# Reshaping a nanobody against an archaeal arginine–tRNA ligase

The target was arginine–tRNA ligase from Candidatus Bathyarchaeota archaeon, possibly a single domain of it.

Target sequence: MLNVSPLKVVNFTWDRVLNFEANSGPYIQYAYARANSILRKYGSASLPPAKPELLNHPLERRLIIELSKFPEVFQEAADQYRVESLTQYASRLAEAFNLFYDHLPVLKAEGDLKASRLWLVEGVRKVLGNCLSLMGIPTLKRM

Starting nanobody, numbered sequentially: QVQLQESGGGLVQPGGSLRLSCAASGTTVSNYLMGWYRQAPGKERELVASISRDGEAYYAESVEGRFTISRDNVKNTLYLQMNSLKPEDTAMYYCRDWRTGSWGQGTQVTVSS

This is the structural model for those sequences.
């Protein structure tokens, strides 16, 4: 009774998250699909080194801050089975990414700035993918 | 499910002003990132302005200082106030709900003498 497996607890919380925030899943999936599409269009399996000092735009800084929060959010969700906070985090990250991508060129940027912005896109893809996996939502590689 | 209806476009002289409206149903304009895009003939659709869930506004460089995005949560309507209009602003203007990527039908803005 008290020995609930992590998978069982995650599934129970998952159903509750889907019911509580029914509209958040598509928003997160959409952002993930956009990030994946950008990297597919770039085409290379490896990214050049980033130069973080070039990422000075407020929308870049907002995105970096949200990305940096993931290890703490992940640990809290795993330790406390609080998938609701993971969903809120993933939604904020999705919004930060959408603002960034819509206002700032990535594939049309040049040189080290392009490489640095692609690093942010790769980070978003990895973090949102992990969030969707933990929430049991299928990832959409293309939208 | 999400339906967006733009209005308020028209013909205006250079230097003039227009206010665009986007009436939304099936979504709440304060719940998700919302935005205005425009498309001139033969060109790609481009972002004009966005408003985040917490109410922060962002603008394309070409319109910053001249356009203002806002929303009315009671009327569930997104607005774009366009001042100091230029011929280059001539385009079909669309609102967008980022939750589903839905688009409105558009409203034409024409700036000419």
């Amino acid at each position: 009774m008290l020995n609930v497996s992590p998978l069982k607890v995650v599934n129970f919380t998952w159903d509750r998250v889907l019911n509580f925030e029914a509209n958040s899943g598509p928003y997160i999936q959409y952002a993930y699909a956009r990030a994946n599409s950008i990297l597919r269009k770039y085409g290379s399996a490896s990214l050049p080194p980033a130069k973080p000092e070039l990422l000075n735009h407020p929308l870049e800084r907002r995105l970096i801050i949200e990305l940096s929060k993931f290890p703490e959010v992940f640990q809290e969700a795993a330790d406390q089975y609080r998938v609701e906070s993971l969903t809120q985090y993933a939604s904020r990250l999705a919004e930060a990414f959408n603002l960034f991508y819509d206002h700032l060129p990535v594939l049309k940027a040049e040189g080290d700035l392009k490489a640095s912005r692609l690093w942010l896109v790769e980070g978003v893809r990895k973090v949102l993918g992990n969030c969707l996996s933990l929430m049991g939502i299928p990832t959409l590689k293309r939208m | 499910q999400v339906q967006l209806q733009e209005s308020g476009g028209g013909l205006v002289q250079p230097g003039g002003s227009l206010r665009l409206s986007c009436a939304a149903s099936g979504t709440t304009v304060s719940n998700y990132l919302m935005g205005w895009y425009r498309q001139a003939p033969g060109k790609e659709r481009e972002l004009v302005a966005s408003i985040s869930r917490d109410g922060e506004a962002y603008y394309a460089e070409s319109v910053e200082g001249r356009f203002t995005i806002s929303r009315d949560n009671v009327k569930n309507t997104l607005y774009l106030q366009m001042n100091s209009l230029k011929p280059e602003d001539t385009a079909m203007y669309y609102c967008r709900d980022w939750r589903t990527g839905s688009w409105g039908q558009g409203t034409q803005v024409t700036v000419s003498s």

All structures and binding effects described here were computed, not measured.

## Round 1

With L33I and Y58K in place, the binder was predicted to bind more loosely than the starting design, which remained the template. Its L33 (CDR1) had rested against target N98 and L99, while its Y58 (CDR2) had covered target L59, L99 and H103 and hydrogen-bonded to R62. No reliable pose emerged; lysine plausibly suited that leucine patch poorly.

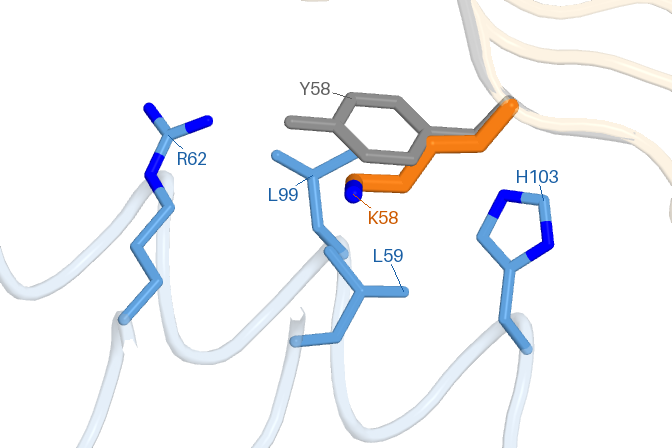
Y58K on the template's pose, with the old side chain gray, the new one orange, and target L59, R62, L99 and H103 blue. These views use one predicted model apiece and draw its polar contacts as dashes; some don't hold up in repeat predictions, and the text doesn't count them.

## Round 2

For R53K with R99Y, the computed call was weaker binding. Binder R53 (CDR2) had engaged target S91 and E95, and binder R99 (CDR3) had hydrogen-bonded to target N23. Lysine kept the charge but offered less hydrogen bonding than arginine, although the uncertain pose left the cause open.

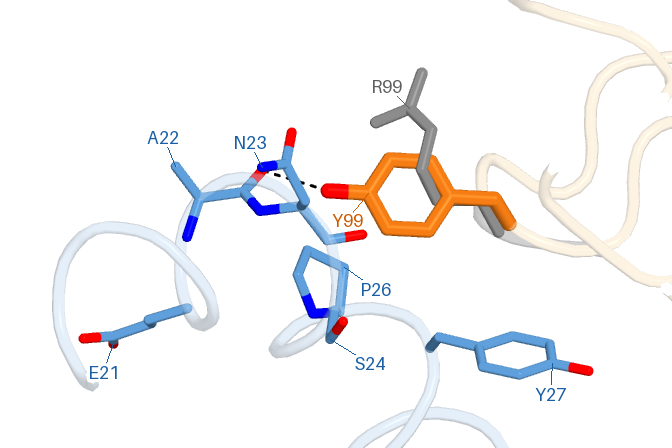
R99Y beside target N23, P26 and Y27.

## Round 3

The R53T, R99M and G101Q variant's predicted affinity rose above the template's, and it became the new template. Binder T53 replaced a salt bridge to target E95 with a hydrogen bond, binder M99 leaned on target P26, and binder Q101 found no lasting partner. Binder D54 gained a salt bridge to target R62, suggesting that a shorter neighbor helped CDR2 settle.

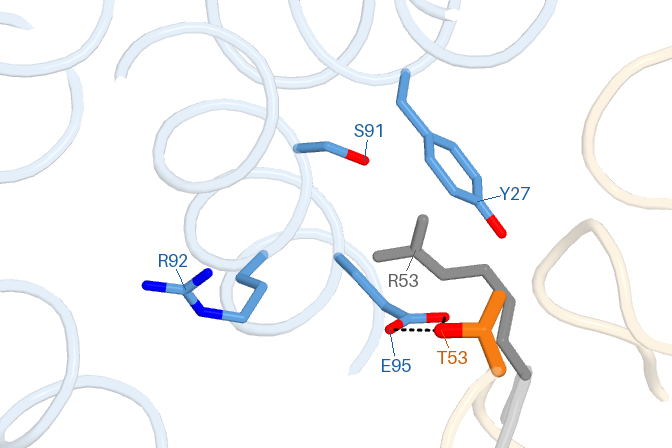
R53T with target Y27, S91, R92 and E95.

## Round 4

L33N and S52Y made a far looser predicted binder, and the template stayed. Binder L33 had lain against target N98 and L99, and binder S52 (CDR2) against target E95. The variant could not be placed reliably. Asparagine may have sacrificed hydrophobic contact, or tyrosine may have crowded the helix.

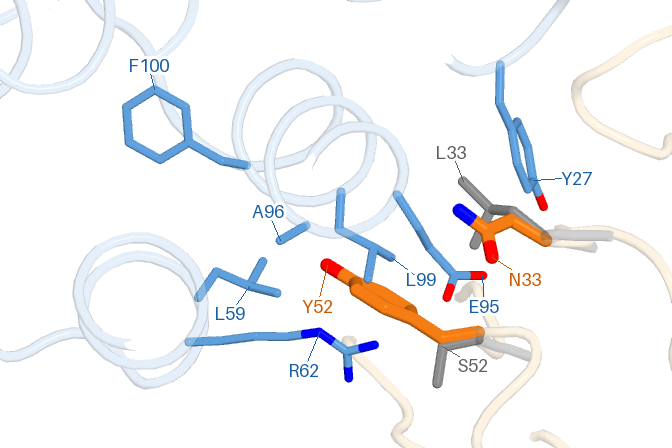
L33N and S52Y on the template's pose, near target Y27, E95 and L99.

## Round 5

The T53K, Y58E and Y59N variant was modelled as binding far worse and was dropped, with no dependable pose. These CDR2 swaps removed the hydroxyl bonded to target E95 and put a charge where a ring had covered target L59 and L99. Binder Y59 had only grazed target H103, making it a less obvious cause.

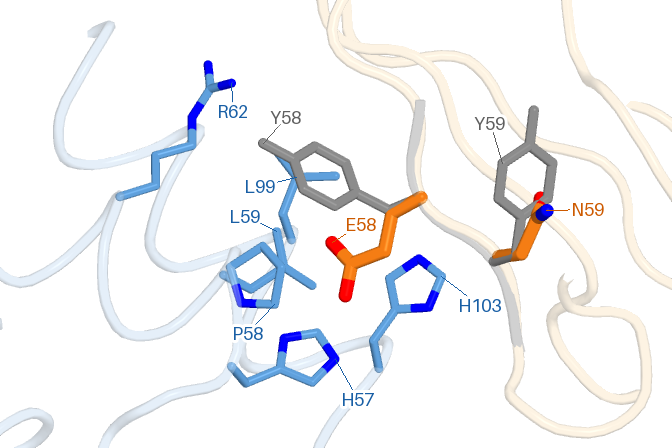
Y58E and Y59N on the template's pose, near target L59, R62, L99 and H103.

## Round 6

L33Y and Y58N rendered the binder far less potent in predicted binding, so neither was kept. Both original side chains had touched target L99. The new contacts were unresolved, but a bulkier residue at 33 and a small polar one at 58 could each have spoiled that packing.

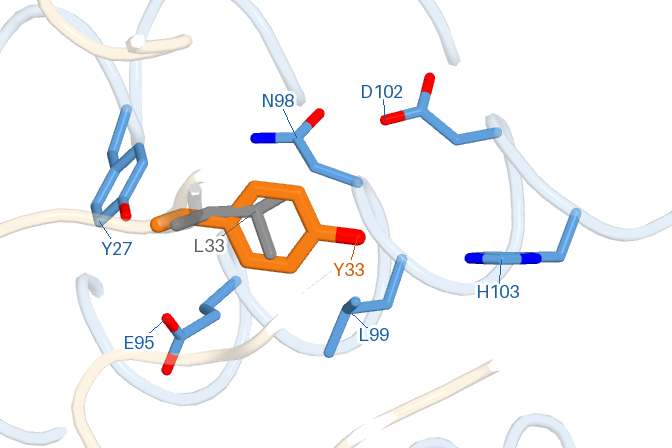
L33Y on the template's pose, facing target Y27, N98 and L99.

## Round 7

Once S50T and D54Y were introduced into CDR2, the binder was expected to bind far more loosely, and the template held. Binder S50 had hydrogen-bonded to target H103, and binder D54 had paired with target R62. No clear pose resulted; tyrosine could not supply the salt bridge, and threonine's extra methyl may have fitted badly.

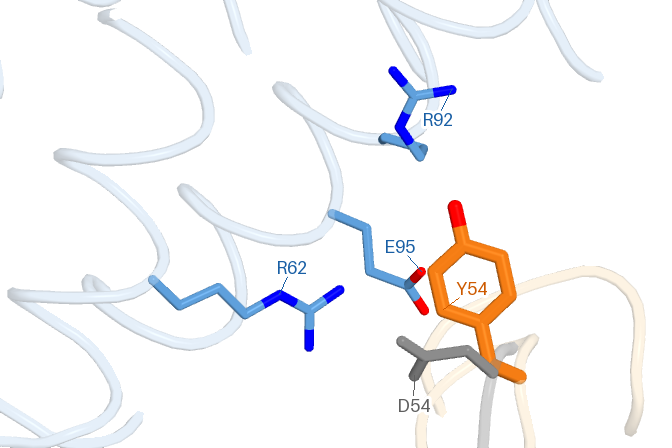
D54Y near target R62, R92 and E95.

## Round 8

For Y32S with Y58F, the computed call was far weaker binding, and the pair was set aside. Binder Y32 (CDR1) had contacted target N23 and Y27, while binder Y58 had hydrogen-bonded to target R62. One swap removed a ring and the other a hydroxyl, but without a trustworthy pose, the contacts could not show which mattered.

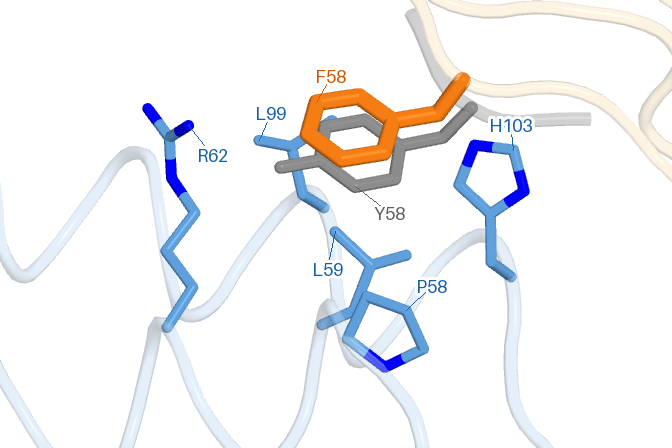
Y58F among target L59, R62, L99 and H103.

## Round 9

The D54V and Y58N variant's predicted affinity sank far below that of the template, which was retained. Valine removed the charge facing target R62, and asparagine removed the ring over target L59 and L99. The binding geometry was uncertain, and either loss could have contributed.

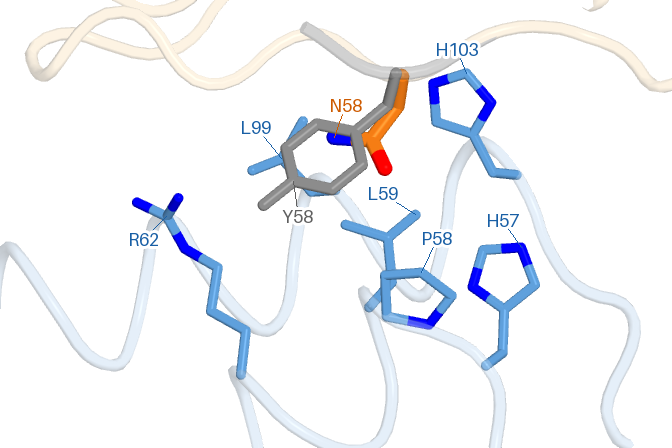
Y58N on the template's pose, beside target L59, R62 and L99.

## Round 10

S52K and Y59H gave a far looser binder in the prediction and were discarded. Binder S52 had sat against target E95, whereas binder Y59 had scarcely reached the target. Lysine might have seemed a natural partner for glutamate, but no convincing pose appeared. Its length, or repulsion from nearby target R62, may have interfered.

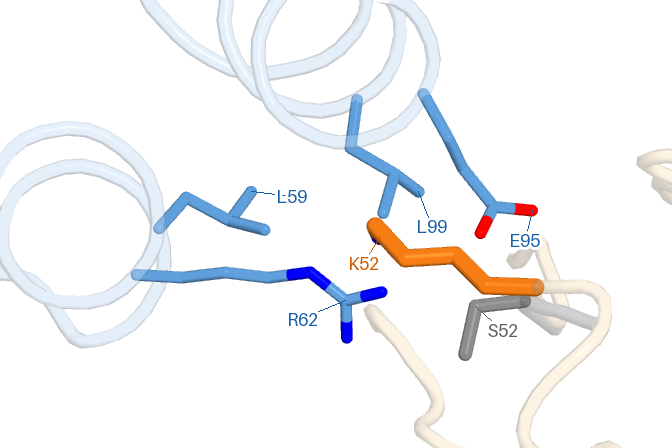
S52K on the template's pose, with target L59, R62, E95 and L99.

## Round 11

The Y58K and Y59L variant was predicted to bind far worse, leaving the template unchanged. Lysine again replaced the binder ring that had covered target L59, L99 and H103, and again the complex was unresolved. The repetition suggested that a flexible, charged side chain was a poor substitute on this surface.

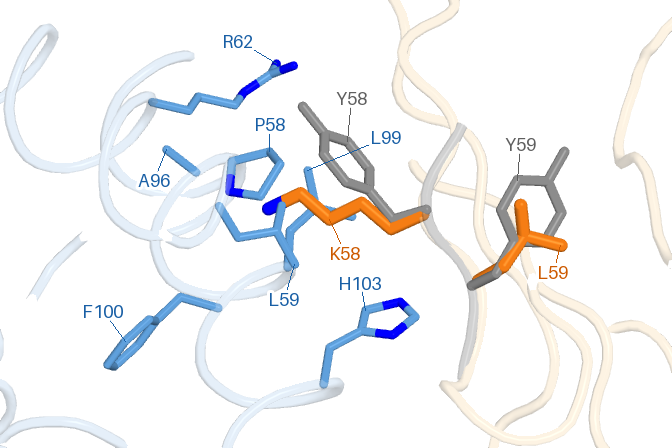
Y58K and Y59L on the template's pose, near target L59, R62, L99 and H103.

## Round 12

S52K and E56W left the binder far less potent in modelled binding, and neither carried forward. Tryptophan removed a salt bridge between binder E56 (CDR2) and target R62, while lysine again replaced the small serine beside target E95. With no reliable placement, crowding and charge mismatch both remained possible.

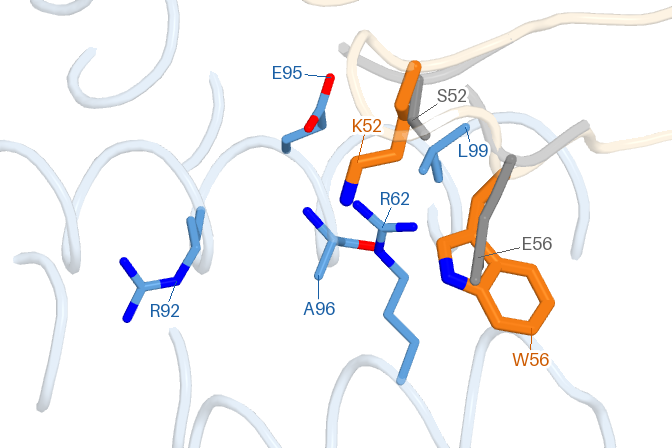
S52K and E56W on the template's pose, near target R62, E95 and L99.

## Round 13

With S52I and T53S in place, the binder was predicted to bind more tightly and became the template. Binder I52 kept serine's contact with target E95 and also reached L99, plausibly a useful hydrophobic addition. Binder S53 preserved the hydrogen bonding to target E95. In the binder's framework, Y37 regained a hydrogen bond to target D102, and E44 formed a salt bridge with target K108.

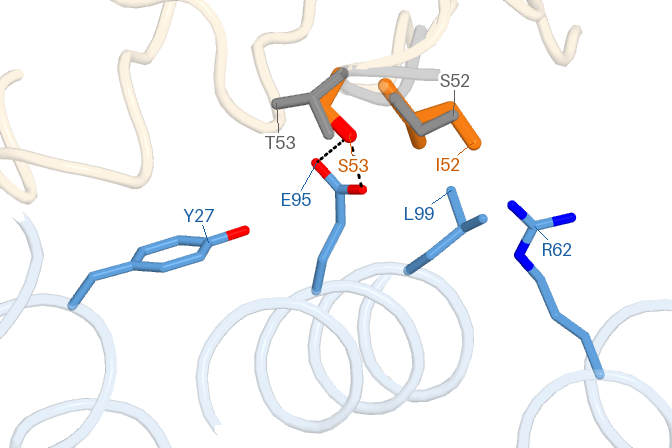
S52I and T53S with target Y27, R62, E95 and L99.

## Round 14

For S30G, N31L and Y58F, the computed call was stronger binding, and all three entered the template. Two previously unengaged CDR1 positions joined the interface: the G30 backbone hydrogen-bonded to target R16, and L31 nestled against target R16 and N19. Binder T28 also bonded to target N19.

Binder F58 covered target L59 and L99 as tyrosine had. Unlike in round 8, the outgoing tyrosine had no hydrogen bond to target R62, so its hydroxyl may have become dispensable.

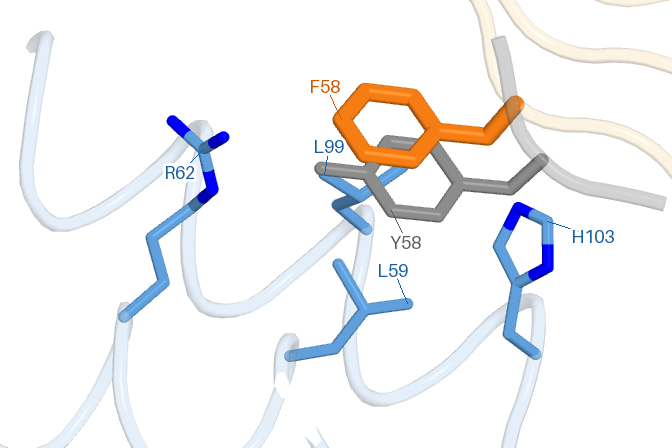
Y58F beside target L59, R62, L99 and H103.

## Round 15

The S53K, W98F and M99K variant's modelled affinity fell far below the template's, so it was dropped. Binder K53 kept only the backbone hydrogen bond to target E95. In CDR3, the smaller F98 touched target Y27 but lost tryptophan's reach to target R34 and Y101, while binder K99 bonded to the backbone of target N23. Despite new polar contacts elsewhere, CDR1 lost its hydrogen bonds to target R16 and N19.

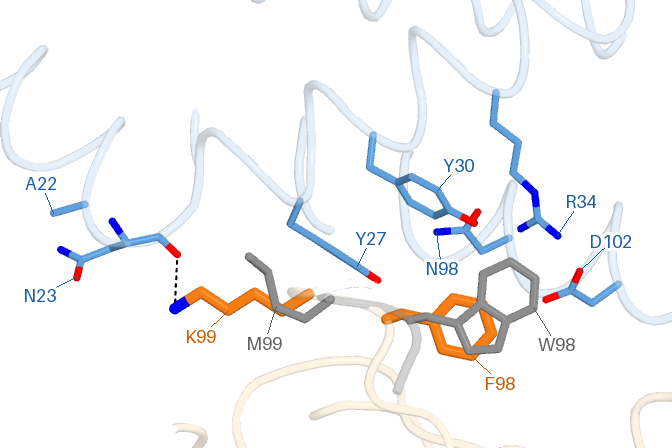
W98F and M99K among target N23, Y27, R34, N98 and D102.

## Round 16

G30R, L33F and F58L made a far looser predicted binder, and the template stood. No pose was dependable. Arginine may have constrained the backbone that had bonded to target R16, while the other swaps may have put too much bulk against target N98 and L99 and too little over target L59.

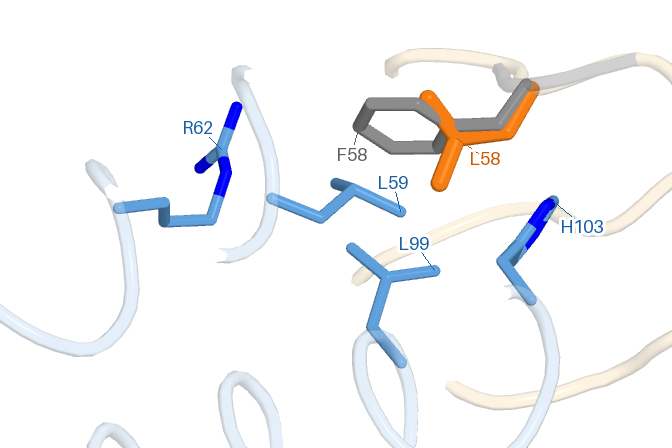
F58L on the template's pose, near target L59, R62, L99 and H103.

## Round 17

The Y32G and E56S variant was predicted to bind better and became the template. Binder G32 gave up most of tyrosine's contact with target N23 and Y27, and binder S56 lost the salt bridge to target R62. However, binder T28 now touched target R16, binder L31 reached target F20, and the binder's L33 backbone bonded to target Y27. Glycine's flexibility may have let CDR1 seat more closely.

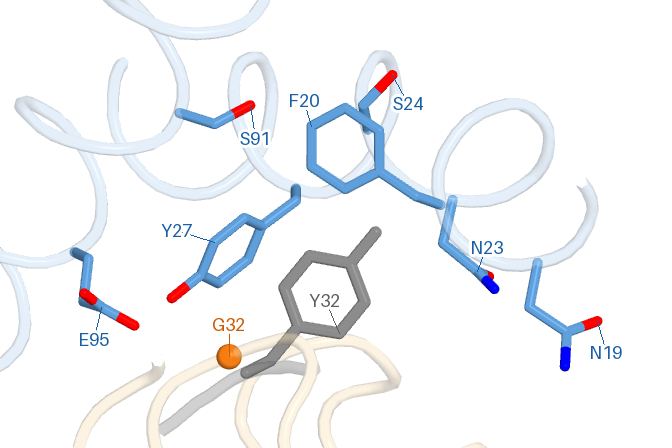
Y32G with target N19, F20, N23, Y27 and E95.

## What the predictions favored

The round 17 design was the best overall, with predicted binding far better than the start's and a confidently modelled interface. It carried S30G, N31L, Y32G, S52I, R53S, E56S, Y58F, R99M and G101Q.

Final sequence: QVQLQESGGGLVQPGGSLRLSCAASGTTVGLGLMGWYRQAPGKERELVASIISDGSAFYAESVEGRFTISRDNVKNTLYLQMNSLKPEDTAMYYCRDWMTQSWGQGTQVTVSS

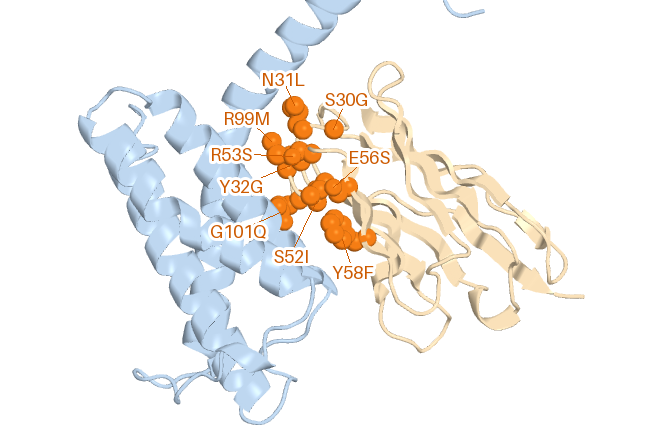
The final complex, with the target pale blue, the binder pale orange, and side chains that differ from the start as orange spheres.

Because swaps always came in groups, each positional preference was an inference. The predictions favored hydrophobic binder residues around target L99: leucine at 33, isoleucine at 52 and an aromatic ring at 58. Beside these, they favored a small hydroxyl residue at 53 for target E95, aspartate at 54 for target R62, and serine at 50 for target H103.

In CDR1, the preferred arrangement was L31 between glycines, facing target N19 and F20. In CDR3, the broad W98 ring spanned target R34, N98, Y101 and D102, with M99 against target N23 and Y27, and Q101 against target Y30 and R34. Framework Y37 and L47 added contact with target D102.

The predictions argued against lysine or tyrosine at binder position 52, lysine at 53, non-aromatic residues at 58, and replacing binder L33, D54 or W98, since every variant with such a swap fared worse.